The target was 4a-hydroxytetrahydrobiopterin dehydratase from Pseudomonadota.

Target sequence: MNVAKLPDGWESRGKPPTLFRRFVFGRYNETRDFLDALAALTDEAGLHPQNINFASTYVNITLDANDSGELGEAELSLATRINQLYLKKSD

Starting nanobody (VHH), numbered sequentially along the chain: EVQLVESGGGLVQPGRSLTLSCAASGFTVSTFFMGWYRQAPGKQRELVAAIYRKLIQYADSVKGRFTISRDNAKNSIYLQMNSLRPEDTALYYCAATDYDREKIYWGQGTQVTVSS

Predicted starting complex, target first:
């Protein structure tokens, strides 16, 4: 696994390694919409973040290492998909 | 009118269990961010556990000992507190976040005291 290919905005820390990202929002309903999309995504993927800390204007997400103690393809893919929930269209 | 009514607090010995209940009216608990917070004397109020849809979070200090749950039929949330410690002593509050109105509603609180 190449840790240098972390998805944008995610940090890797700890032993075993974890991925962490804080998502911030200007309005409460933006946070809610993100949480709604996140819940749907984790249901579809069948893979749930180890820790989701959410409040009125932010969501902090921690993804733990897999059973082998590594950040595998599943964790990196989930982090990338979570980023896409946060992205605004550029058009 | 939104109202939150906590119950189930009390005086218990260390290592025992309590279940807190929060009955909600004026809204549906399944559509709100629902949480349990606590405040010990001289300390800031802190999040203990929260639930929104399938998402659940716990403070690190209570993971593995406390469980939040939601009963949509009774429009209530609960906090099962096992293996209680003296440091869990606090006034426990139920809270609901209305994301559309950008408002947080609080209950009056229920006291939990863990002492020999």
């Amino acid at each position: 696994m190449n840790v240098a290919k972390l998805p944008d905005g995610w940090e890797s820390r700890g032993k075993p390694p974890t991925l962490f990202r804080r998502f911030v929002f200007g309005r409460y309903n933006e946070t809610r919409d993100f949480l709604d999309a996140l819940a749907a995504l984790t249901d579809e993927a069948g893979l749930h973040p180890q820790n989701i800390n959410f409040a009125s204007t932010y969501v902090n997400i921690t993804l733990d290492a897999n059973d082998s103690g590594e950040l595998g393809e599943a964790e990196l893919s989930l982090a990338t998909r979570i980023n896409q929930l946060y992205l605004k269209k550029s058009d | 009118e939104v109202q939150l009514v906590e119950s189930g607090g009390g005086l218990v010995q260390p290592g025992r269990s309590l279940t807190l209940s929060c009955a909600a009216s004026g809204f549906t608990v399944s559509t709100f961010f629902m949480g349990w917070y606590r405040q010990a004397p001289g300390k800031q109020r802190e999040l203990v556990a929260a639930i929104y849809r399938k998402l659940i979070q716990y403070a690190d200090s209570v993971k593995g000992r406390f469980t939040i749950s939601r009963d949509n039929a009774k429009n209530s949330i609960y906090l099962q507190m096992n293996s209680l410690r003296p440091e869990d002593t606090a006034l426990y509050y139920c809270a609901a976040t209305d994301y559309d109105r950008e408002k947080i509603y609080w209950g009056q609180g229920t006291q939990v005291t863990v002492s020999s």

All structures and all effects of substitutions were derived from computational prediction, and none was measured.

## Trial 1: Y52→G

In silico, Y52→G in the binder's CDR2 lowered affinity for the target. Glycine removed an aromatic side chain, but neither variant could be placed reliably on the target, so the loss could not be traced to a contact. The starting design remained the running best.

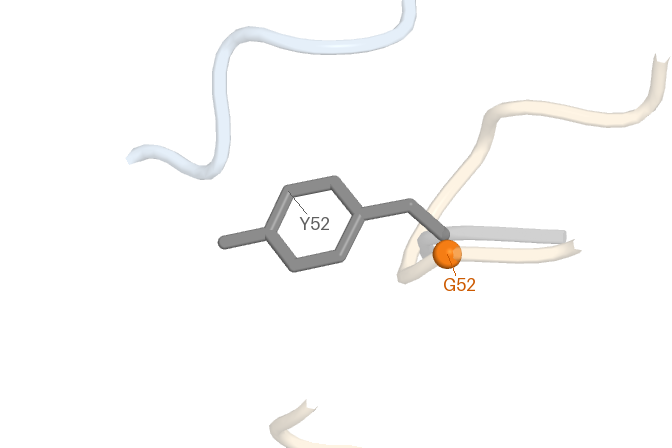
Y52→G, with the old binder overlaid on the new pose and no target residue near enough to draw; close-ups show the old side chain in gray, the new in orange and target residues in blue. In every panel, a dashed line is a polar contact in that particular model; the text goes by what most predictions agree on, which may be fewer bonds.

## Trial 2: Y52→D

When Y52→D was made at the same position, the binder was predicted to bind worse. A short, charged side chain replaced the ring, and the binding mode remained uncertain. Together with the glycine result, this tentatively suggested that the size or aromatic character of tyrosine mattered.

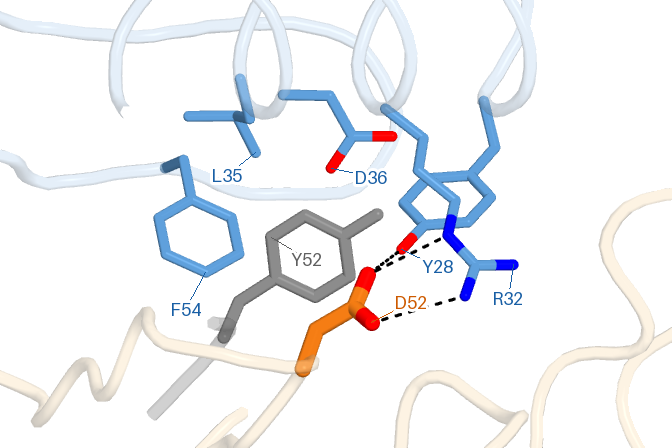
Y52→D, shown with target residues Y28, R32, L35, D36 and F54.

## Trial 3: Y99→D

Versus the running best, the CDR3 variant Y99→D was modelled as a weaker binder. This too exchanged an aromatic ring for a carboxylate, but without a dependable pose no structural cause could be assigned. Y99 was retained.

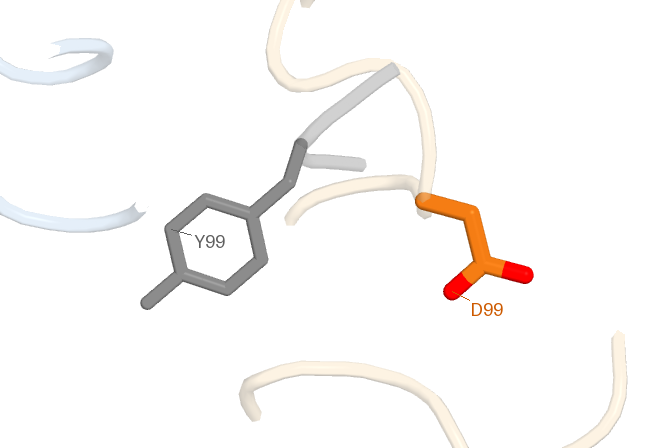
Y99→D, with the old binder superimposed on the new pose and no target residue within drawing range.

## Trial 4: Q57→N

The CDR2 substitution Q57→N was computed to be a probably neutral change and was not carried forward. It preserved the amide while shortening the side chain by one methylene. Because both complexes were poorly defined, the result said little about the reach needed in a settled interface.

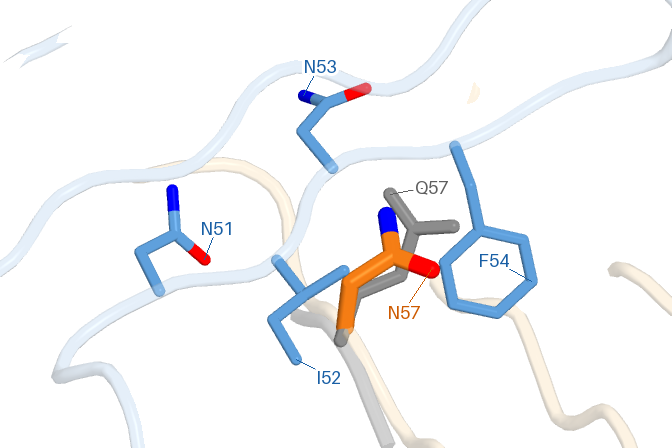
Binder Q57→N beside target residues N51, I52, N53 and F54.

## Trial 5: D98→G

For D98→G in CDR3, the predicted effect on binding was unfavorable. Glycine removed a negative charge and may have loosened the loop, although neither model was certain enough to support a specific explanation. The starting design was kept.

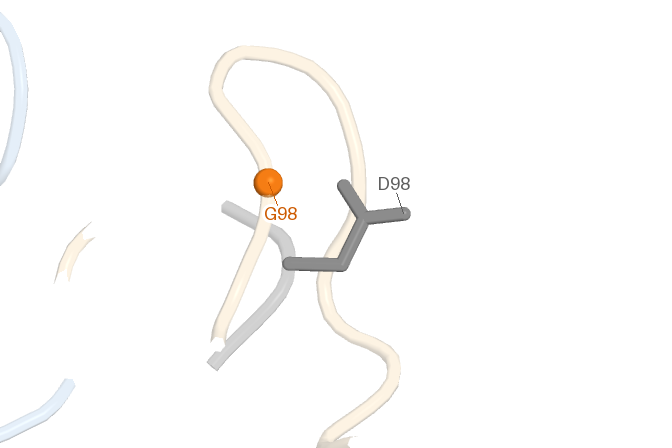
D98→G, with no target residue close enough to be shown.

## Trial 6: L55→F

In silico, L55→F in CDR2 raised affinity, and the variant became the running best. Whereas the leucine design had no reliable placement, the new binder settled with F55 against target L35, L38 and A39 on a helix and target I52 and F54 on a strand. The larger, flat ring probably filled this hydrophobic patch well enough to anchor the nanobody.

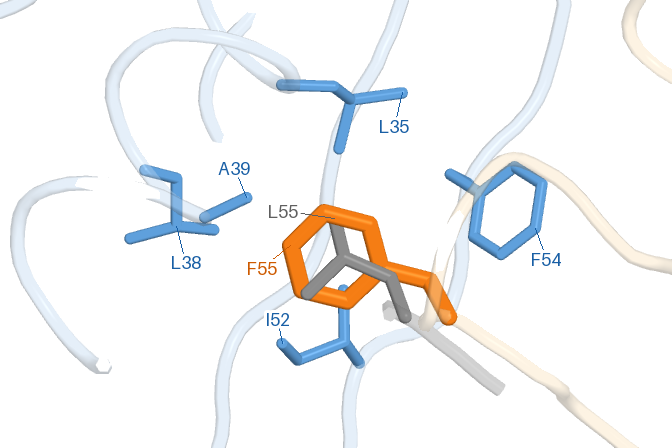
Binder L55→F among target residues L35, L38, A39, I52 and F54.

## Trial 7: Y99→F

With Y99→F added in CDR3, the binder was expected to bind better, and the substitution was carried forward. Both rings lay against target Y28 and R32, suggesting that the hydroxyl was dispensable. Elsewhere in the loop, binder E102 gained a hydrogen bond to the backbone of target Y28, so the benefit may have come from a small adjustment in how CDR3 was seated.

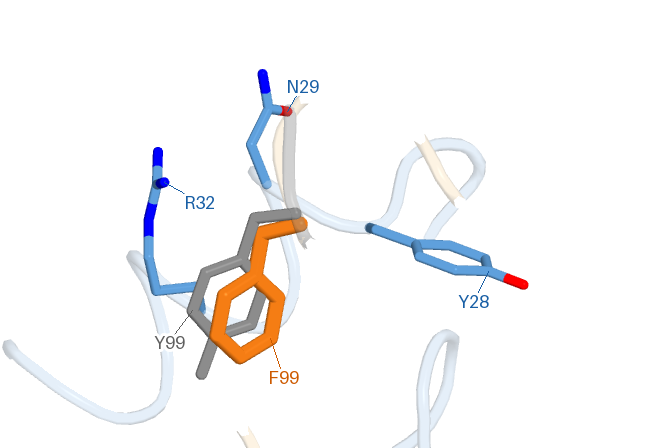
Y99→F alongside target Y28, N29 and R32.

## Trial 8: R53→N

Relative to the running best, R53→N in CDR2 gave stronger predicted binding and was adopted. Arginine had formed a salt bridge with D36 on the target helix, whereas asparagine made a hydrogen bond to the same residue. The compact amide may have engaged D36 at a lower cost in desolvation and side-chain ordering, though the contacts alone did not establish why it was preferred.

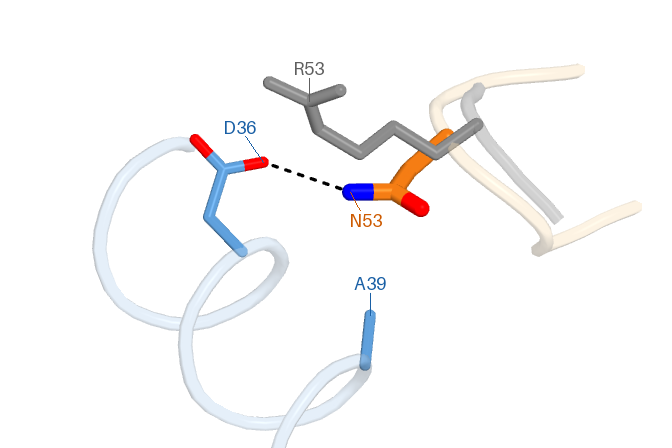
Binder R53→N near target D36 and A39.

## Trial 9: T97→I

T97→I in CDR3 was probably neutral, according to the prediction. Isoleucine preserved threonine's packing against target Y28 and also reached target S56. The added contact brought no evident advantage, and T97 stayed in the running best.

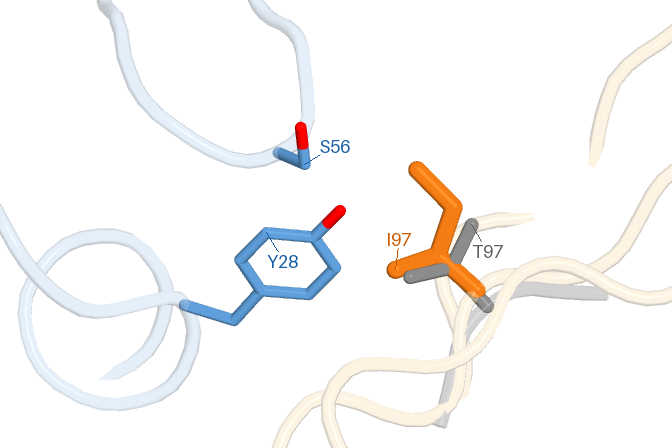
T97→I with target Y28 and S56.

## Trial 10: E102→S

The computed verdict on E102→S in CDR3 was unfavorable. Glutamate had formed a salt bridge with target R27, hydrogen-bonded to the backbone of target Y28 and rested against that tyrosine. Serine kept only the packing, presumably because it lacked the charge and reach for the polar interactions. E102 was retained.

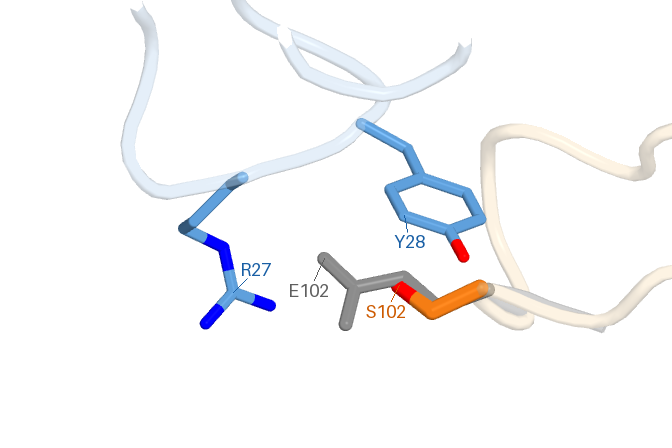
E102→S next to target R27 and Y28.

## Trial 11: E102→A

In silico, E102→A lowered affinity sharply and was also set aside. Like serine, alanine still touched target Y28 but lost the backbone hydrogen bond and the salt bridge to target R27. Both results pointed to the value of the carboxylate, although the contacts did not explain why alanine incurred the larger penalty.

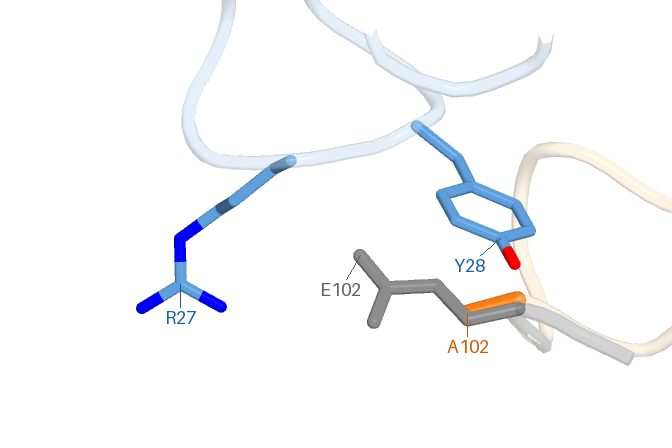
E102→A next to target R27 and Y28.

## Trial 12: F55→M

When F55→M was introduced in CDR2, the binder was predicted to bind far worse. Methionine still met target L35, I52 and F54 but no longer reached L38 or A39. Its neighbours were affected too: binder N53 lost its hydrogen bond to target D36, and binder K54 lost both its packing against target A39 and its hydrogen bond to target T42. The rigid phenyl ring, which was kept, appeared to hold this whole stretch of CDR2 against the helix.

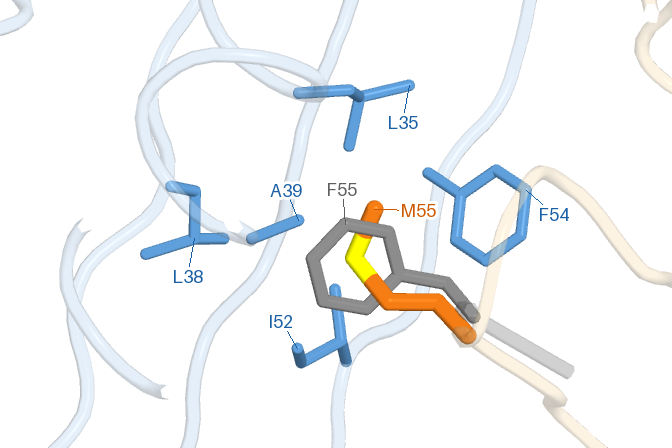
Binder F55→M among target L35, L38, A39, I52 and F54.

## Trial 13: F99→R

Compared with the running best, F99→R in CDR3 bound far worse in the model and was discarded. Phenylalanine had contacted target Y28, N29 and R32, of which arginine kept only Y28. New packing between binder F33 and target Y28 did not compensate. Repulsion from target R32 may have contributed, but since aspartate had also been disfavored here, loss of the ring was the more consistent explanation.

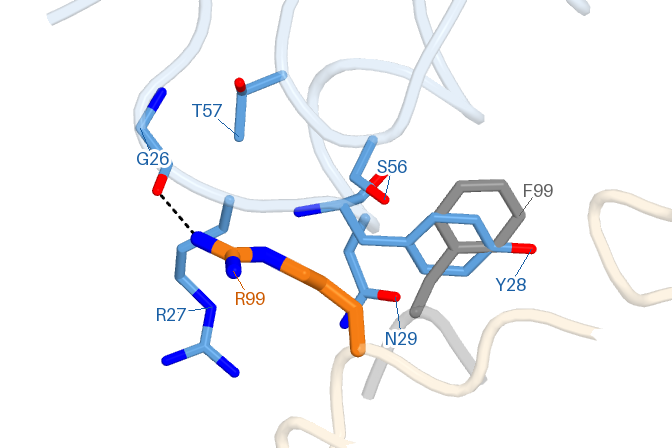
F99→R, with the old binder overlaid on the new pose and target G26, R27, Y28, N29, S56 and T57 drawn.

## Trial 14: F55→Y

F55→Y was predicted to give what was probably a much worse binder, so F55 remained. Tyrosine retained the contacts with target L35, L38, A39, I52 and F54 and even added a hydrogen bond to the A39 backbone. Lost contacts therefore could not account for the result. One possibility was that burying a hydroxyl in this nonpolar site cost more, through desolvation or crowding, than the new bond returned.

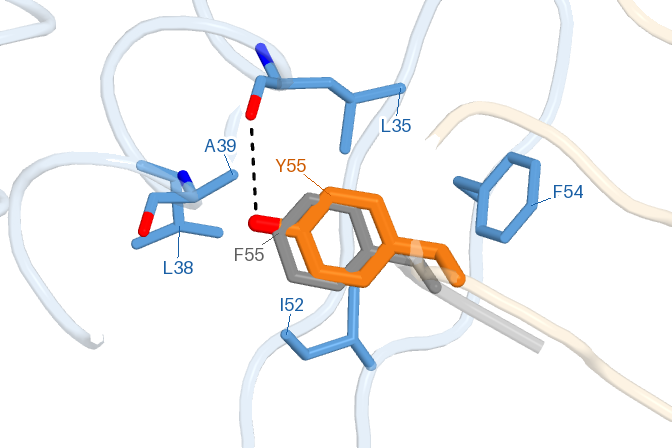
Binder F55→Y with target L35, L38, A39, I52 and F54.

## Trial 15: K54→N

For K54→N in CDR2, the modelled effect on binding was strongly unfavorable. Lysine had lain against target A39, hydrogen-bonded to target T42 and formed a salt bridge with target D43, whereas asparagine made no persistent contact. Binder Y52 also lost its packing against target R32, and binder N53 its hydrogen bond to target D36. The length and positive charge of lysine probably helped secure the loop along the helix, and it was retained.

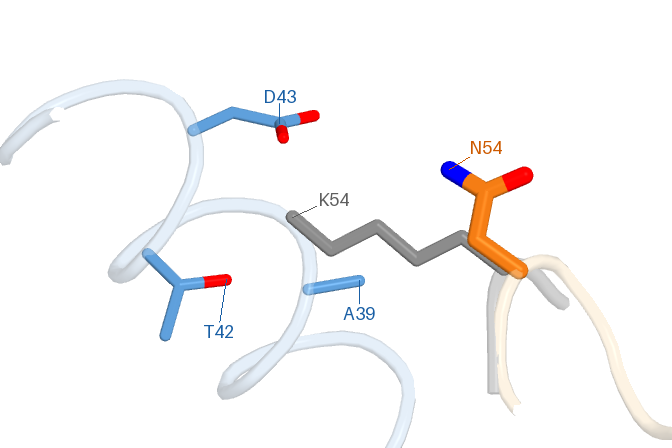
Binder K54→N beside target A39, T42 and D43.

## Trial 16: Q57→Y

In silico, Q57→Y in CDR2 greatly reduced affinity and was not adopted. Both side chains packed against N53 and F54 of the target strand, but only glutamine hydrogen-bonded to the F54 backbone. Given that asparagine had been tolerated, albeit in a poorly defined complex, the position seemed to suit an amide better than a bulky ring.

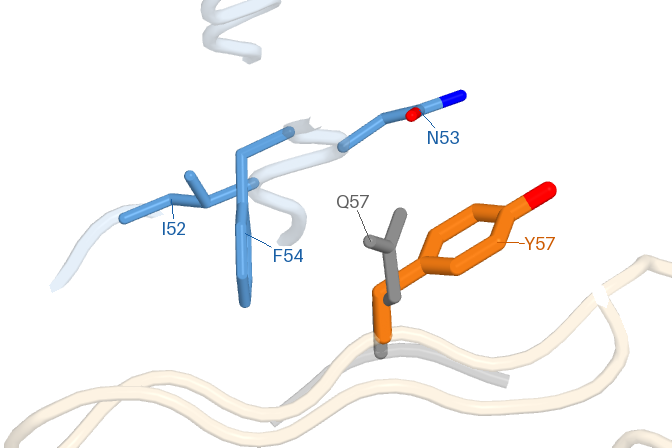
Binder Q57→Y alongside target I52, N53 and F54.

## Trial 17: Y52→Q

With Y52→Q in CDR2, the binder was expected to bind much more weakly. Tyrosine had packed against target R32, L35, D36 and F54 while hydrogen-bonding to D36. Glutamine kept only the contacts with L35 and F54. In keeping with the glycine and aspartate results, a hydroxyl-bearing ring appeared well suited to spanning helix and strand, and Y52 was kept.

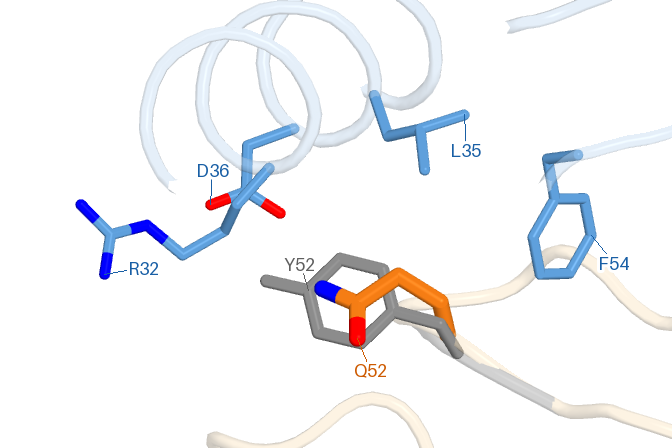
Binder Y52→Q with target R32, L35, D36 and F54.

## Trial 18: D98→L

Against the running best, D98→L in CDR3 showed weaker predicted binding and was set aside. Either residue only grazed target Y28, and binder F33 gained a contact with target S56, so the interface offered no clear cause. Since glycine had also been unfavorable, aspartate may have supported the conformation of the loop.

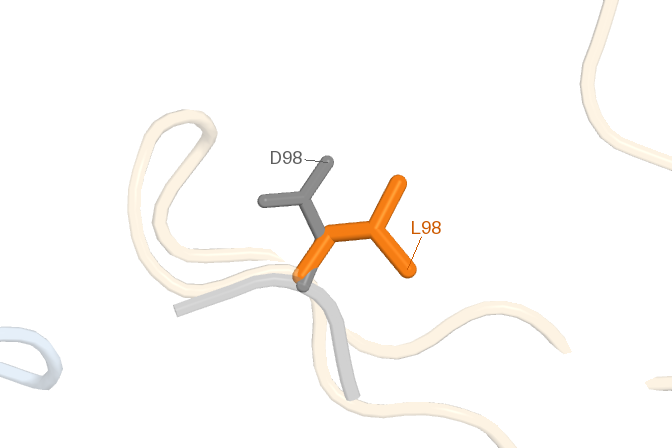
D98→L, with no target residue near enough to appear.

## Trial 19: F33→I

F33→I in CDR1 was computed to be a probable improvement and was carried forward. Like phenylalanine, isoleucine rested against F54 and A55 of the target strand. Binder T97 gained a contact with target S56, while binder Y52 lost its packing against target R32. The smaller, branched side chain may have let the surrounding loops settle more favorably, though this exchange of contacts did not clearly explain the gain.

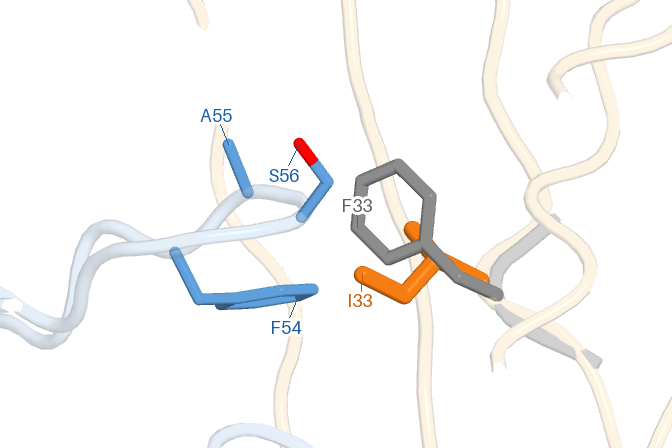
F33→I beside target F54, A55 and S56.

## The resulting design and the target's preferences

The best design overall combined F33→I, R53→N, L55→F and Y99→F. It was predicted to bind far better than the starting nanobody, and its interface was modelled with confidence.

Final sequence: EVQLVESGGGLVQPGRSLTLSCAASGFTVSTFIMGWYRQAPGKQRELVAAIYNKFIQYADSVKGRFTISRDNAKNSIYLQMNSLRPEDTALYYCAATDFDREKIYWGQGTQVTVSS

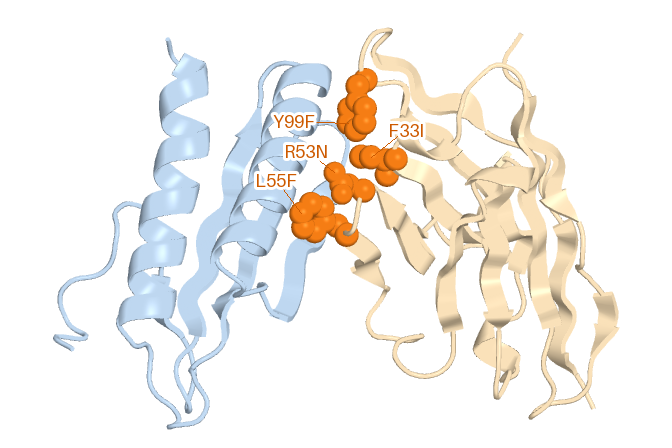
The final complex, with the target in pale blue, the binder in pale orange and the side chains that differ from the start as orange spheres.

The predictions favored an interface built around CDR2, set across a helix and a strand of the target. Binder position 55 called for phenylalanine against the hydrophobic patch of target L35, L38, A39, I52 and F54. Around it, binder Y52 combined aromatic packing with a hydrogen bond to target D36, and the short amide of binder N53 engaged the same aspartate. The long, cationic binder K54 reached target T42, D43 and, in the final model, H48. Along the strand, the amide of binder Q57 bonded to the backbone of target F54, while binder I33 and A50 supplied nonpolar packing, with isoleucine preferred to phenylalanine at position 33.

In CDR3, the predictions favored phenylalanine at position 99 against target Y28 and R32, and glutamate at 102 to pair with target R27 and the Y28 backbone. Binder D100 formed a salt bridge with target R32 but, like A50, was never varied. Position 97 accepted threonine or isoleucine, and aspartate was preferred at 98 despite its marginal contact.

The substitutions to avoid, as modelled, were those that removed the binder's rings at 52 or 99, shortened and neutralized the charged side chains at 54 or 102, or placed a bulky ring at 57. Position 55 was especially selective, with leucine, methionine and even tyrosine all predicted to bind less well than phenylalanine.